The chemical problem at this site on the hydrogenase maturation protease from Thioalkalivibrio was to cover exposed leucines on helices and an adjoining loop while accommodating the acidic and basic side chains around them. All binding outcomes here, like the structures, were estimated by computation, and none was measured.

Target sequence: MGNRGAAMPRQFPAQRWRILGVGSPTVGDGLGWAAIDRLRDAGFGRLVELEALDRPGPTLIDHFEPSMNVIVIDAIQAGLPPGSVRELGLDEVIAHARVASTHDLGLAETLLLARALGALPARLHLIGIEAGSATAGRAWRAAALREVAERVQVLLA

Starting 63-residue minibinder: MPTKEELKEAAKDFWDALHLLGRIPFEEMPEESQEDFYRPLESGDPERLLAAMRRIAEEARRQ

Co-folded model of the target and the binder:
Amino acid sequence: MGNRGAAMPRQFPAQRWRILGVGSPTVGDGLGWAAIDRLRDAGFGRLVELEALDRPGPTLIDHFEPSMNVIVIDAIQAGLPPGSVRELGLDEVIAHARVASTHDLGLAETLLLARALGALPARLHLIGIEAGSATAGRAWRAAALREVAERVQVLLA
Amino acid sequence: MPTKEELKEAAKDFWDALHLLGRIPFEEMPEESQEDFYRPLESGDPERLLAAMRRIAEEARRQ
């Protein structure tokens, strides 16, 4: 019995990656943080930079370096079944900025600011996890976080 | 022509003013103020964006 399980991805991706989980302590808003914990437990921290960020606002832009590829993982409320995982297009997120500005000036406005500053990373991937309502329960979380890790593994290849 | 650092600093101040001093939902600001922020943000007009963020931050602090 050589290695006990499936091999990890290639040890050194060709370019540097930073994976940012955005969230807060608010109930239903911790999915980005949970995704980072899942990735750390799976050993990704050995290969890429992982950070959990507490609703950083414009300081998110400080995590964008021109030579790095970036994945942002965040909870969404798009009316999909709880635990639905989607990669979001930048244009898709930006087009909804005005509609999505009802809370704390969210990720869409921050990404528009980054674009206006010329500070977007060379490659940016946005992964959304549908949180549903506060009463949606939590049974779907393990499967959703597993899917996020699988999508991240594919992006890093 | 504002620098990248000036815009970033103004954006952080704008964000702080809306979140720290009054927790004013941006949607509750006057429609004119909302348009003054979004229009230059969407079009990539850094001078107008900087001016809008500074003025709205001051307005929020007076509330």
């Amino acid at each position: 019995m050589g290695n006990r399980g499936a091999a990890m991805p290639r040890q050194f991706p060709a370019q540097r990656w930073r994976i940012l989980g955005v969230g807060s302590p608010t109930v239903g808003d911790g999915l980005g943080w949970a995704a980072i914990d899942r990735l750390r437990d799976a050993g990704f921290g050995r290969l890429v930079e992982l950070e959990a960020l507490d609703r950083p606002g414009p300081t998110l832009i400080d995590h964008f370096e021109p030579s790095m590829n970036v994945i942002v993982i965040d909870a969404i409320q798009a009316g999909l079944p709880p635990g639905s995982v989607r990669e979001l297009g930048l244009d898709e997120v930006i087009a909804h900025a005005r509609v999505a500005s009802t809370h704390d000036l969210g990720l869409a406005e921050t990404l528009l600011l980054a674009r206006a500053l010329g500070a977007l990373p060379a490659r940016l991937h946005l992964i959304g996890i549908e949180a549903g309502s506060a009463t949606a329960g939590r049974a779907w979380r393990a499967a959703a976080l597993r899917e996020v890790a699988e999508r991240v593994q594919v992006l890093l290849a | 022509m504002p620098t990248k650092e000036e815009l970033k600093e103004a954006a952080k101040d704008f964000w702080d003013a809306l979140h720290l001093l009054g927790r004013i939902p941006f949607e509750e600001m006057p429609e004119e103020s909302q348009e003054d922020f979004y229009r230059p943000l969407e079009s990539g007009d850094p001078e107008r964006l900087l001016a809008a963020m500074r003025r709205i931050a001051e307005e929020a602090r007076r509330q």

Below, residues numbered up to 53 belong to the binder, and higher numbers to the target. The binder's first helix laid Lys4 and Leu7 against Leu117, Ala11 against Pro58 and Leu113, and Phe14 and Trp15 against Leu105, while Lys8 and Lys12 paired with Asp62. On its second helix, Tyr38 hydrogen-bonded to Glu109, Leu41 covered Leu112 and Leu113, and Glu35 and Glu42 paired with Arg98.

The first variant, E5A/M29P/E42R, was predicted to be strongly deleterious. No reliable complex emerged. Glu5 and loop residue Met29 had lacked steady contacts, whereas the swap at 42 reversed a charge facing Arg98. The starting binder remained the working design.

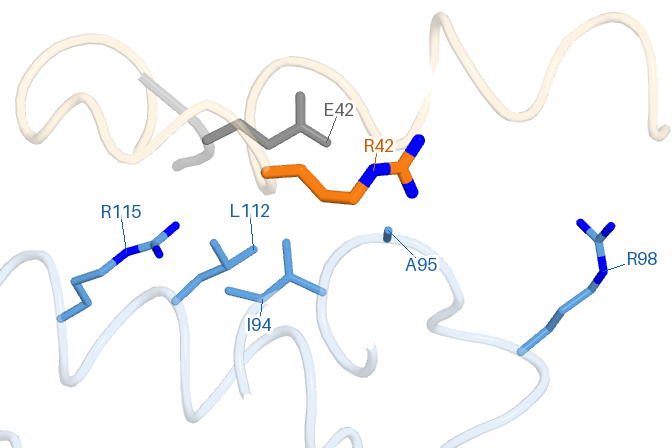
E42R near Arg98, Leu112 and Arg115, with the old side chain gray, the new one orange and target residues blue. Dashes in these pictures mark polar contacts in a single prediction; the text goes by what most predictions agree on, which may be fewer bonds.

H19R/G22S/E42R/P46A outperformed the start in silico and became the working design. Arg42 gave up the salt bridge and sat near the like-charged Arg98, but made a backbone hydrogen bond with Arg115, and Leu41 gained contact with Glu109. Position 19 lost Asp104, while 22 and 46 had no steady partner. No single swap could be credited, but Arg42 was evidently tolerable, which suggested that its companions had mattered in the first variant.

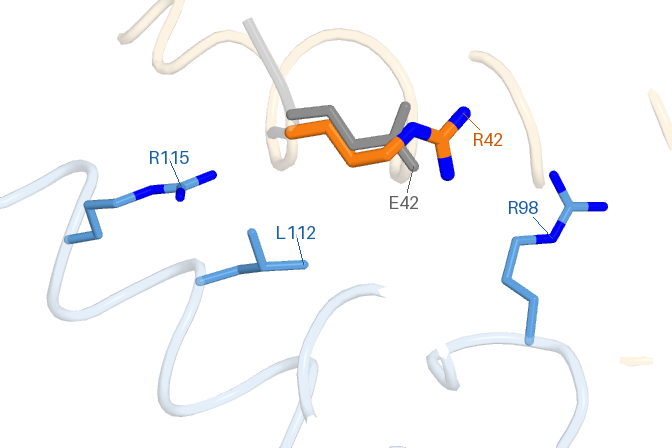
E42R with Arg98, Leu112 and Arg115.

K4L/A11W/Y38N/L49W was expected to reduce affinity sharply. Its placement was uncertain, but tryptophan probably overfilled Ala11's space against Pro58 and Leu113, and asparagine could hardly match the reach of Tyr38 across Ala97, Arg98 and Glu109.

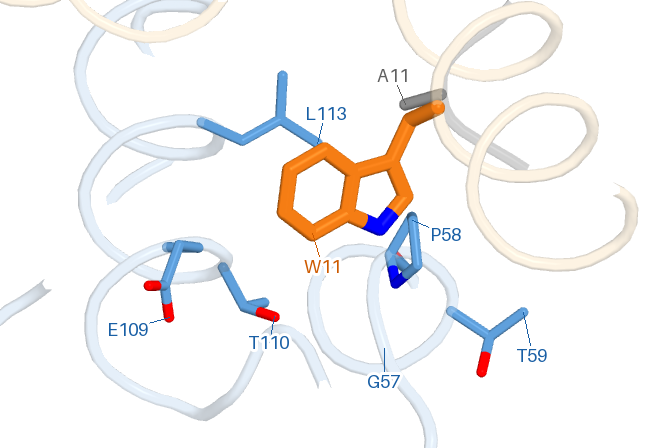
A11W overlaid on the earlier pose, near Pro58, Thr59 and Leu113.

K4F/F26Y/E27T/E35D was predicted to be neutral and was not kept. Phe4 lacked the lysine's hydrogen bond to the Leu117 backbone but lay against Leu117 and Ala119. In the binder's loop, Tyr26 shifted from Leu105 to His103, and Thr27 lost the hydrogen bond to His103. Asp35, shorter but still acidic, kept the Arg98 salt bridge.

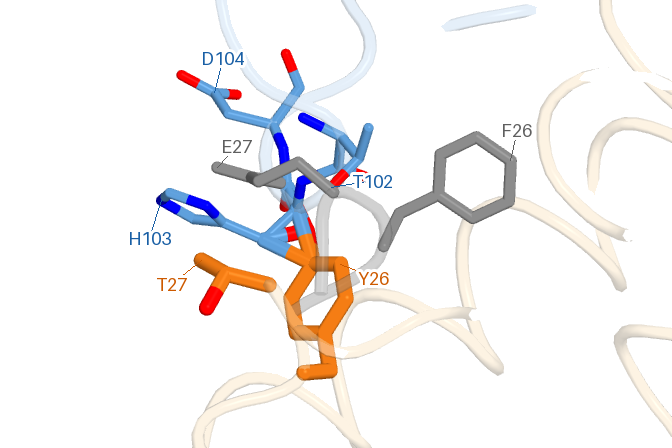
F26Y/E27T near Thr102, His103 and Asp104, with the old binder overlaid on the new pose.

K4R/F26Y/R42H underperformed in silico. Arg4 touched Leu117 without the hydrogen bond, Tyr26 stayed on Leu105, and His42 met Leu112 while keeping the backbone bond with Arg115. These modest differences did not clearly explain the decline.

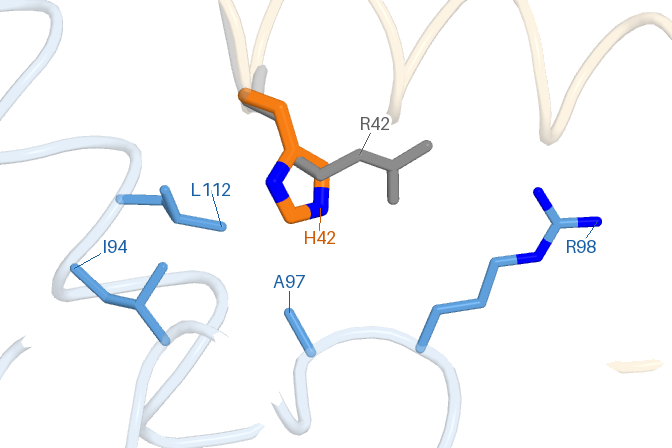
R42H with Ile94, Ala97, Arg98 and Leu112.

A large loss of affinity was predicted for F26I/E31D/Y38D, which could not be placed with confidence. The swaps removed the ring on Leu105 and shortened Glu31, by now a partner of Arg98. Aspartate at 38 also replaced a hydrogen-bond donor to Glu109 with a potentially repulsive charge.

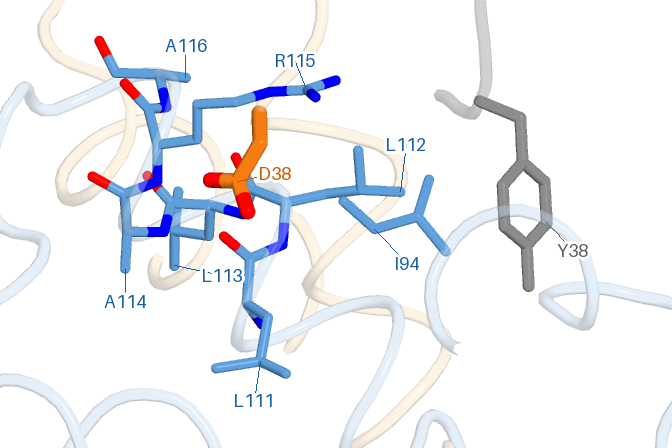
Y38D overlaid on the earlier pose, with Ile94, Leu112 and Leu113.

L7A/E27D/E35K also underperformed badly in silico, leaving the binding mode unresolved. Alanine offered Leu117 less nonpolar surface, aspartate shortened the reach toward His103, and lysine put a positive charge where Glu35 had paired with Arg98.

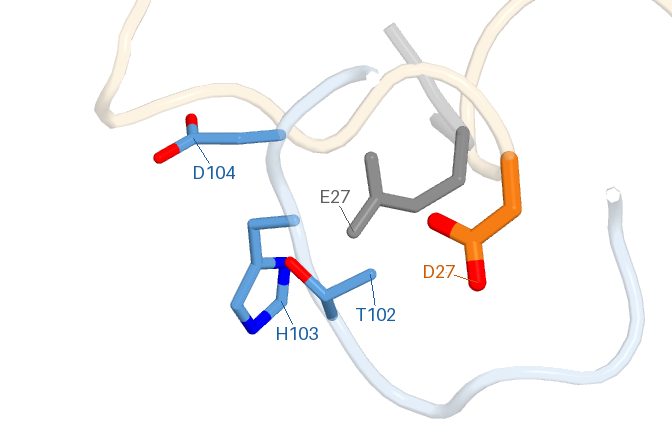
E27D overlaid on the earlier pose, beside Thr102, His103 and Asp104.

For W15L/L18F/Q34P/R42K, the prediction was strongly deleterious, with no dependable complex. Trp15 had spanned Gly57, Pro58, Leu105 and Glu109, a surface probably too broad for leucine. Proline at 34 could also have disturbed the second helix.

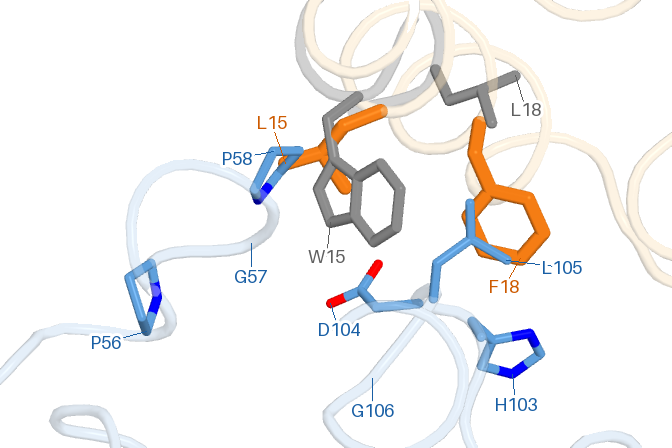
W15L/L18F overlaid on the earlier pose, near Gly57, Pro58 and Leu105.

K4V/E31W/L49N was expected to reduce affinity greatly. No convincing arrangement was found. The swaps removed the side chains bonding to Leu117 and Arg98, and since Leu49 on the third helix had only grazed Leu113, asparagine there may have mattered more to the binder's own core.

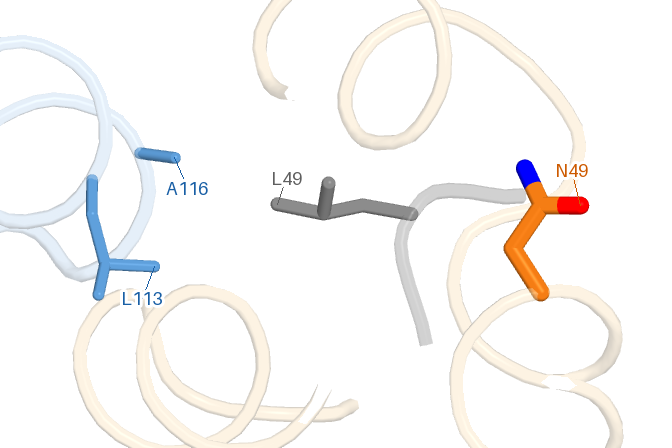
L49N overlaid on the earlier pose, near Leu113 and Ala116.

K8E/K12R/E35Y fell far behind in silico, and its position on the target was indeterminate. Glu8 would have confronted Asp62 with a like charge, and Tyr35 could not form a salt bridge with Arg98, so both charged flanks were plausibly compromised.

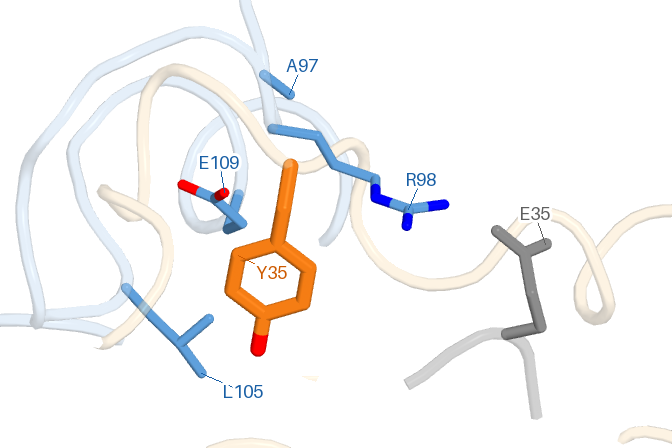
E35Y overlaid on the earlier pose, with Ala97, Arg98 and Glu109.

L7A/K8Y/K12R/E27K was predicted to be highly deleterious. Ala7 still touched Leu117, and Tyr8 met Pro58 and hydrogen-bonded to Asp62, but neither 8 nor 12 retained its salt bridge. Lys27 only brushed His103 and Asp104, and the Lys4 hydrogen bond and Glu35 salt bridge disappeared. Even the charge-preserving swap at 12 did not preserve pairing in this setting.

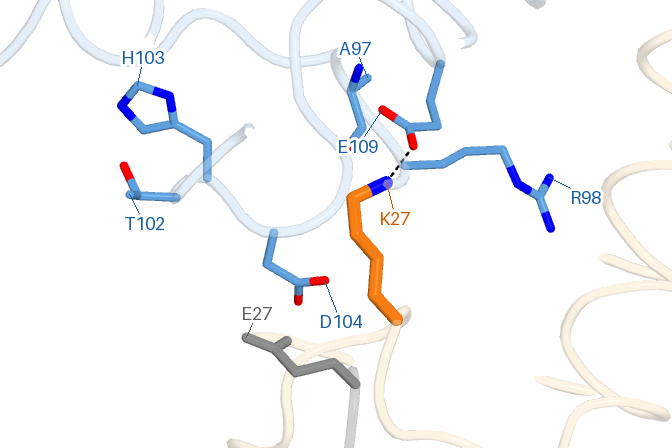
E27K with Thr102, His103 and Asp104.

Expected affinity dropped steeply with P40D/A46G/A51E. None of these positions contacted the target steadily before or after, yet Lys4 left Leu117 and Glu35 lost Arg98. The effect was presumably indirect, perhaps through glycine loosening the third helix or new charges altering the bundle.

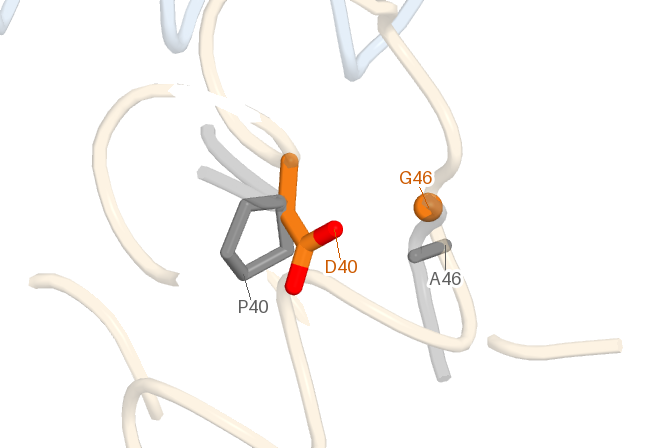
A46G/P40D, with no target residue close enough to draw.

K4L/K8R/L41V/R42I underperformed by a wide margin in silico. Leu4 touched Leu117 without a hydrogen bond, Arg8 abandoned Asp62, and the smaller Val41 kept Leu112 and Leu113 but lost Glu109. Ile42 retained the backbone bond with Arg115. Ala11 lost Pro58 while Leu49 gained Leu113, suggesting that the bundle had shifted.

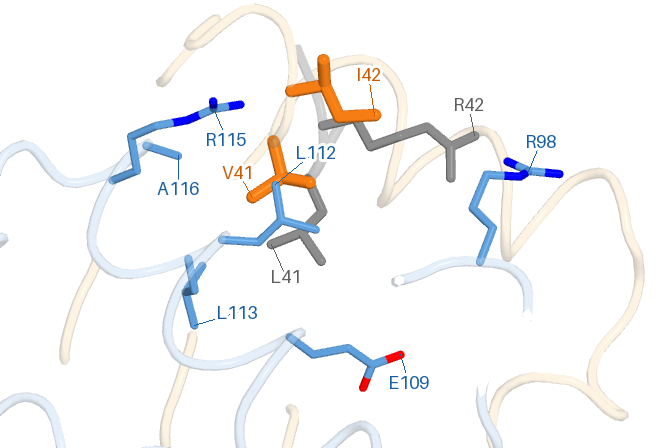
L41V/R42I with Glu109, Leu112, Leu113 and Arg115.

K4R/F26G/M53L was expected to enhance affinity and became the working design. Arg4 preserved both the contact and the backbone hydrogen bond with Leu117. Gly26 and Phe37 no longer touched Leu105, but Glu27 gained a backbone hydrogen bond with His103, Gln34 met Thr102, and Arg42 bonded to the Ile94 backbone. Leu53 stayed off the interface. Glycine may have let the binder's loop settle against the target's, though its effect was not isolated.

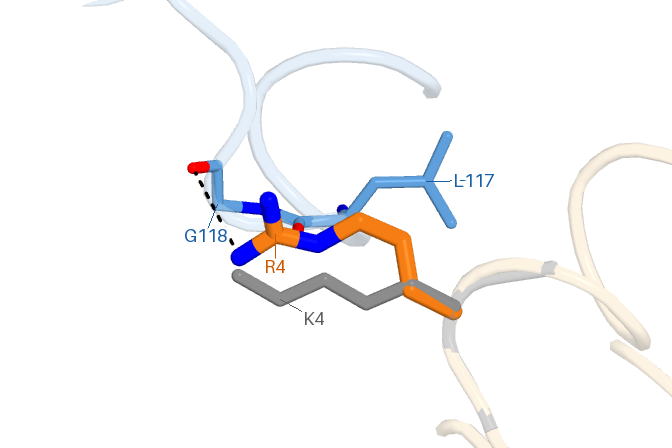
K4R beside Leu117 and Gly118.

R4W/K12W/E27Y/Y38D was predicted to be severely deleterious, yielding no trustworthy complex. It removed Arg4's hydrogen bond donor group and Lys12's charge near Asp62, changed the loop facing His103, and again set an acid where Tyr38 had met Glu109.

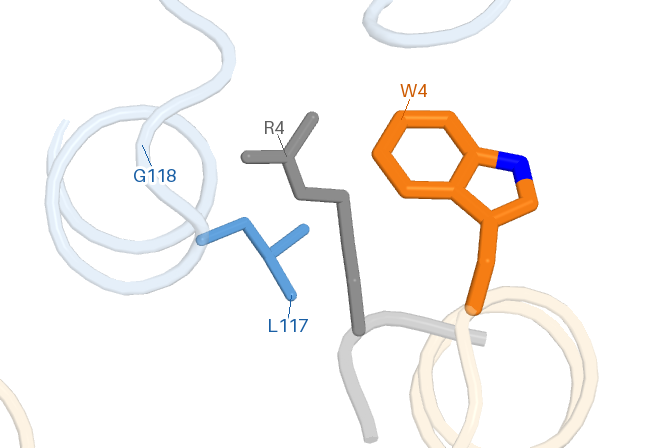
R4W overlaid on the earlier pose, beside Leu117 and Gly118.

S22A/E31Y/Y38K greatly underperformed in silico and had no well-defined placement. Ser22 had by now rested against His103, while Glu31 only skimmed Arg98. Lysine at 38 might have complemented Glu109, but it lacked the ring that had covered Ala97 and Arg98.

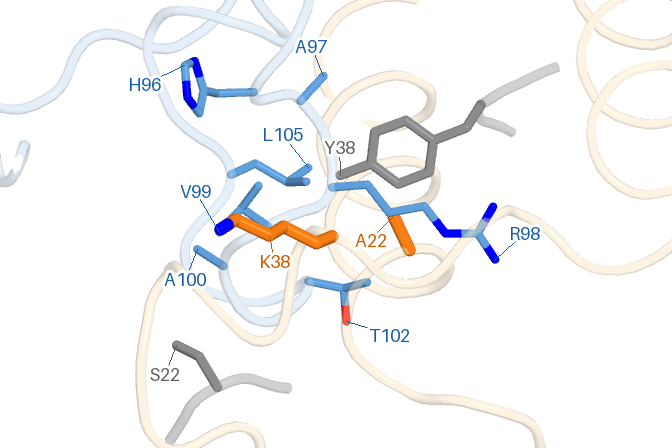
Y38K/S22A overlaid on the earlier pose, near Ala97, Arg98 and Thr102.

L18F/S22G/E28Q was expected to reduce affinity substantially. Leu18 had touched Leu105, and Ser22 and Glu28 had touched His103, but none of their replacements held a steady contact. Glu27 and Gln34 also let go of the target's loop, and Lys12 lost Pro58, consistent with that edge of the interface lifting away.

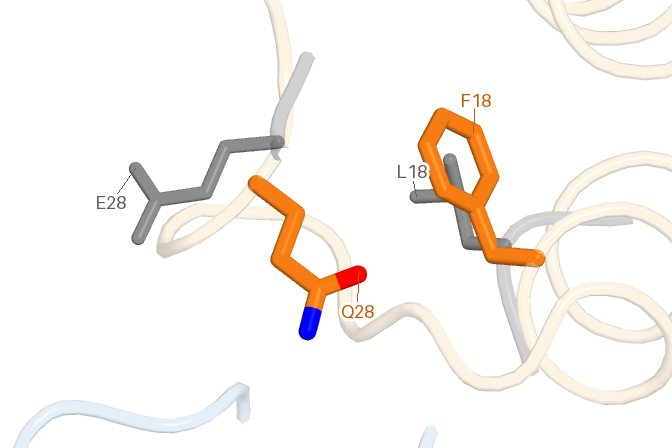
L18F/E28Q with the old binder overlaid on the new pose and no target residue close enough to draw.

W15S/M29N/Q34E/E35Y was predicted to be strongly deleterious, with the complex left uncertain. Serine could not replace tryptophan's broad cover of Pro58 and Leu105. The other swaps altered Met29 and Gln34, both against Thr102, and removed the Glu35 charge facing Arg98.

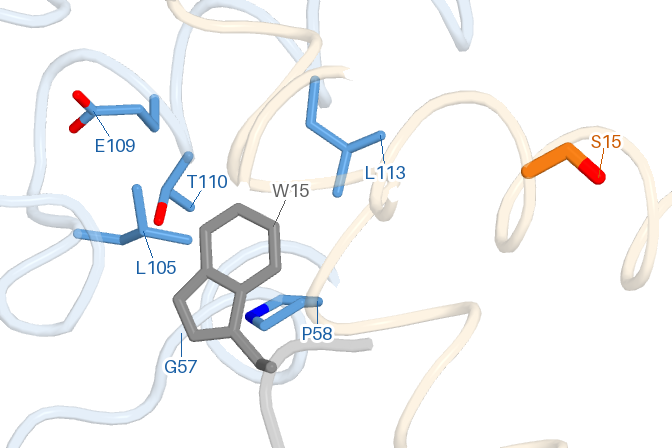
W15S overlaid on the earlier pose, with Gly57, Pro58, Leu105 and Glu109.

The best design overall therefore carried K4R/H19R/G22S/F26G/E42R/P46A/M53L. It far outperformed the start in silico, with a confidently predicted interface.

Final sequence: MPTREELKEAAKDFWDALRLLSRIPGEEMPEESQEDFYRPLRSGDAERLLAALRRIAEEARRQ

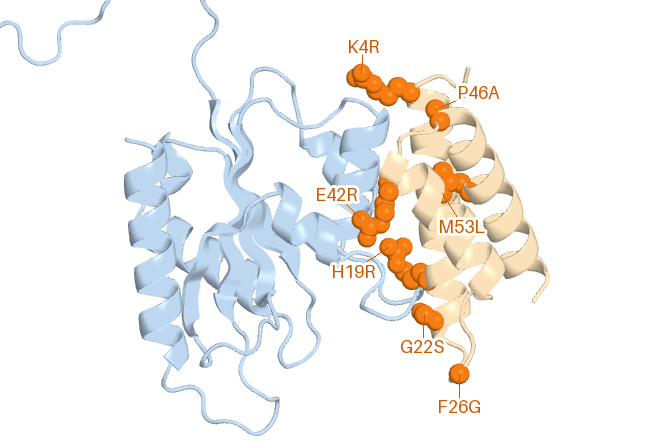
The final complex, with the target pale blue, the binder pale orange and side chains that differ from the start as orange spheres.

The predictions favored a fitted nonpolar center: small Ala11 against Pro58 and Leu113, broad Trp15 across Pro58 and Leu105, Phe14 and Leu18 on Leu105, Leu7 on Leu117, and Leu41 over Leu112 and Leu113. Tyr38 supplied both a ring and a hydrogen bond to Glu109, and every variant replacing it or Trp15 fared much worse, although always alongside other swaps.

Around that center, the models preferred lysines at 8 and 12 for Asp62 and an acid at 35 for Arg98. Long side chains at 4 and 42 reached exposed target backbone, with arginine at both in the best design, though phenylalanine at 4 was tolerated. Gly26 accompanied a close fit of residues 22, 27, 28, 29 and 34 against Thr102 and His103. The predictions argued against bulk at 11 or 18, smaller side chains at 15 or 41, charge reversals at 8 or 35, and assuming that positions away from the interface were free to change.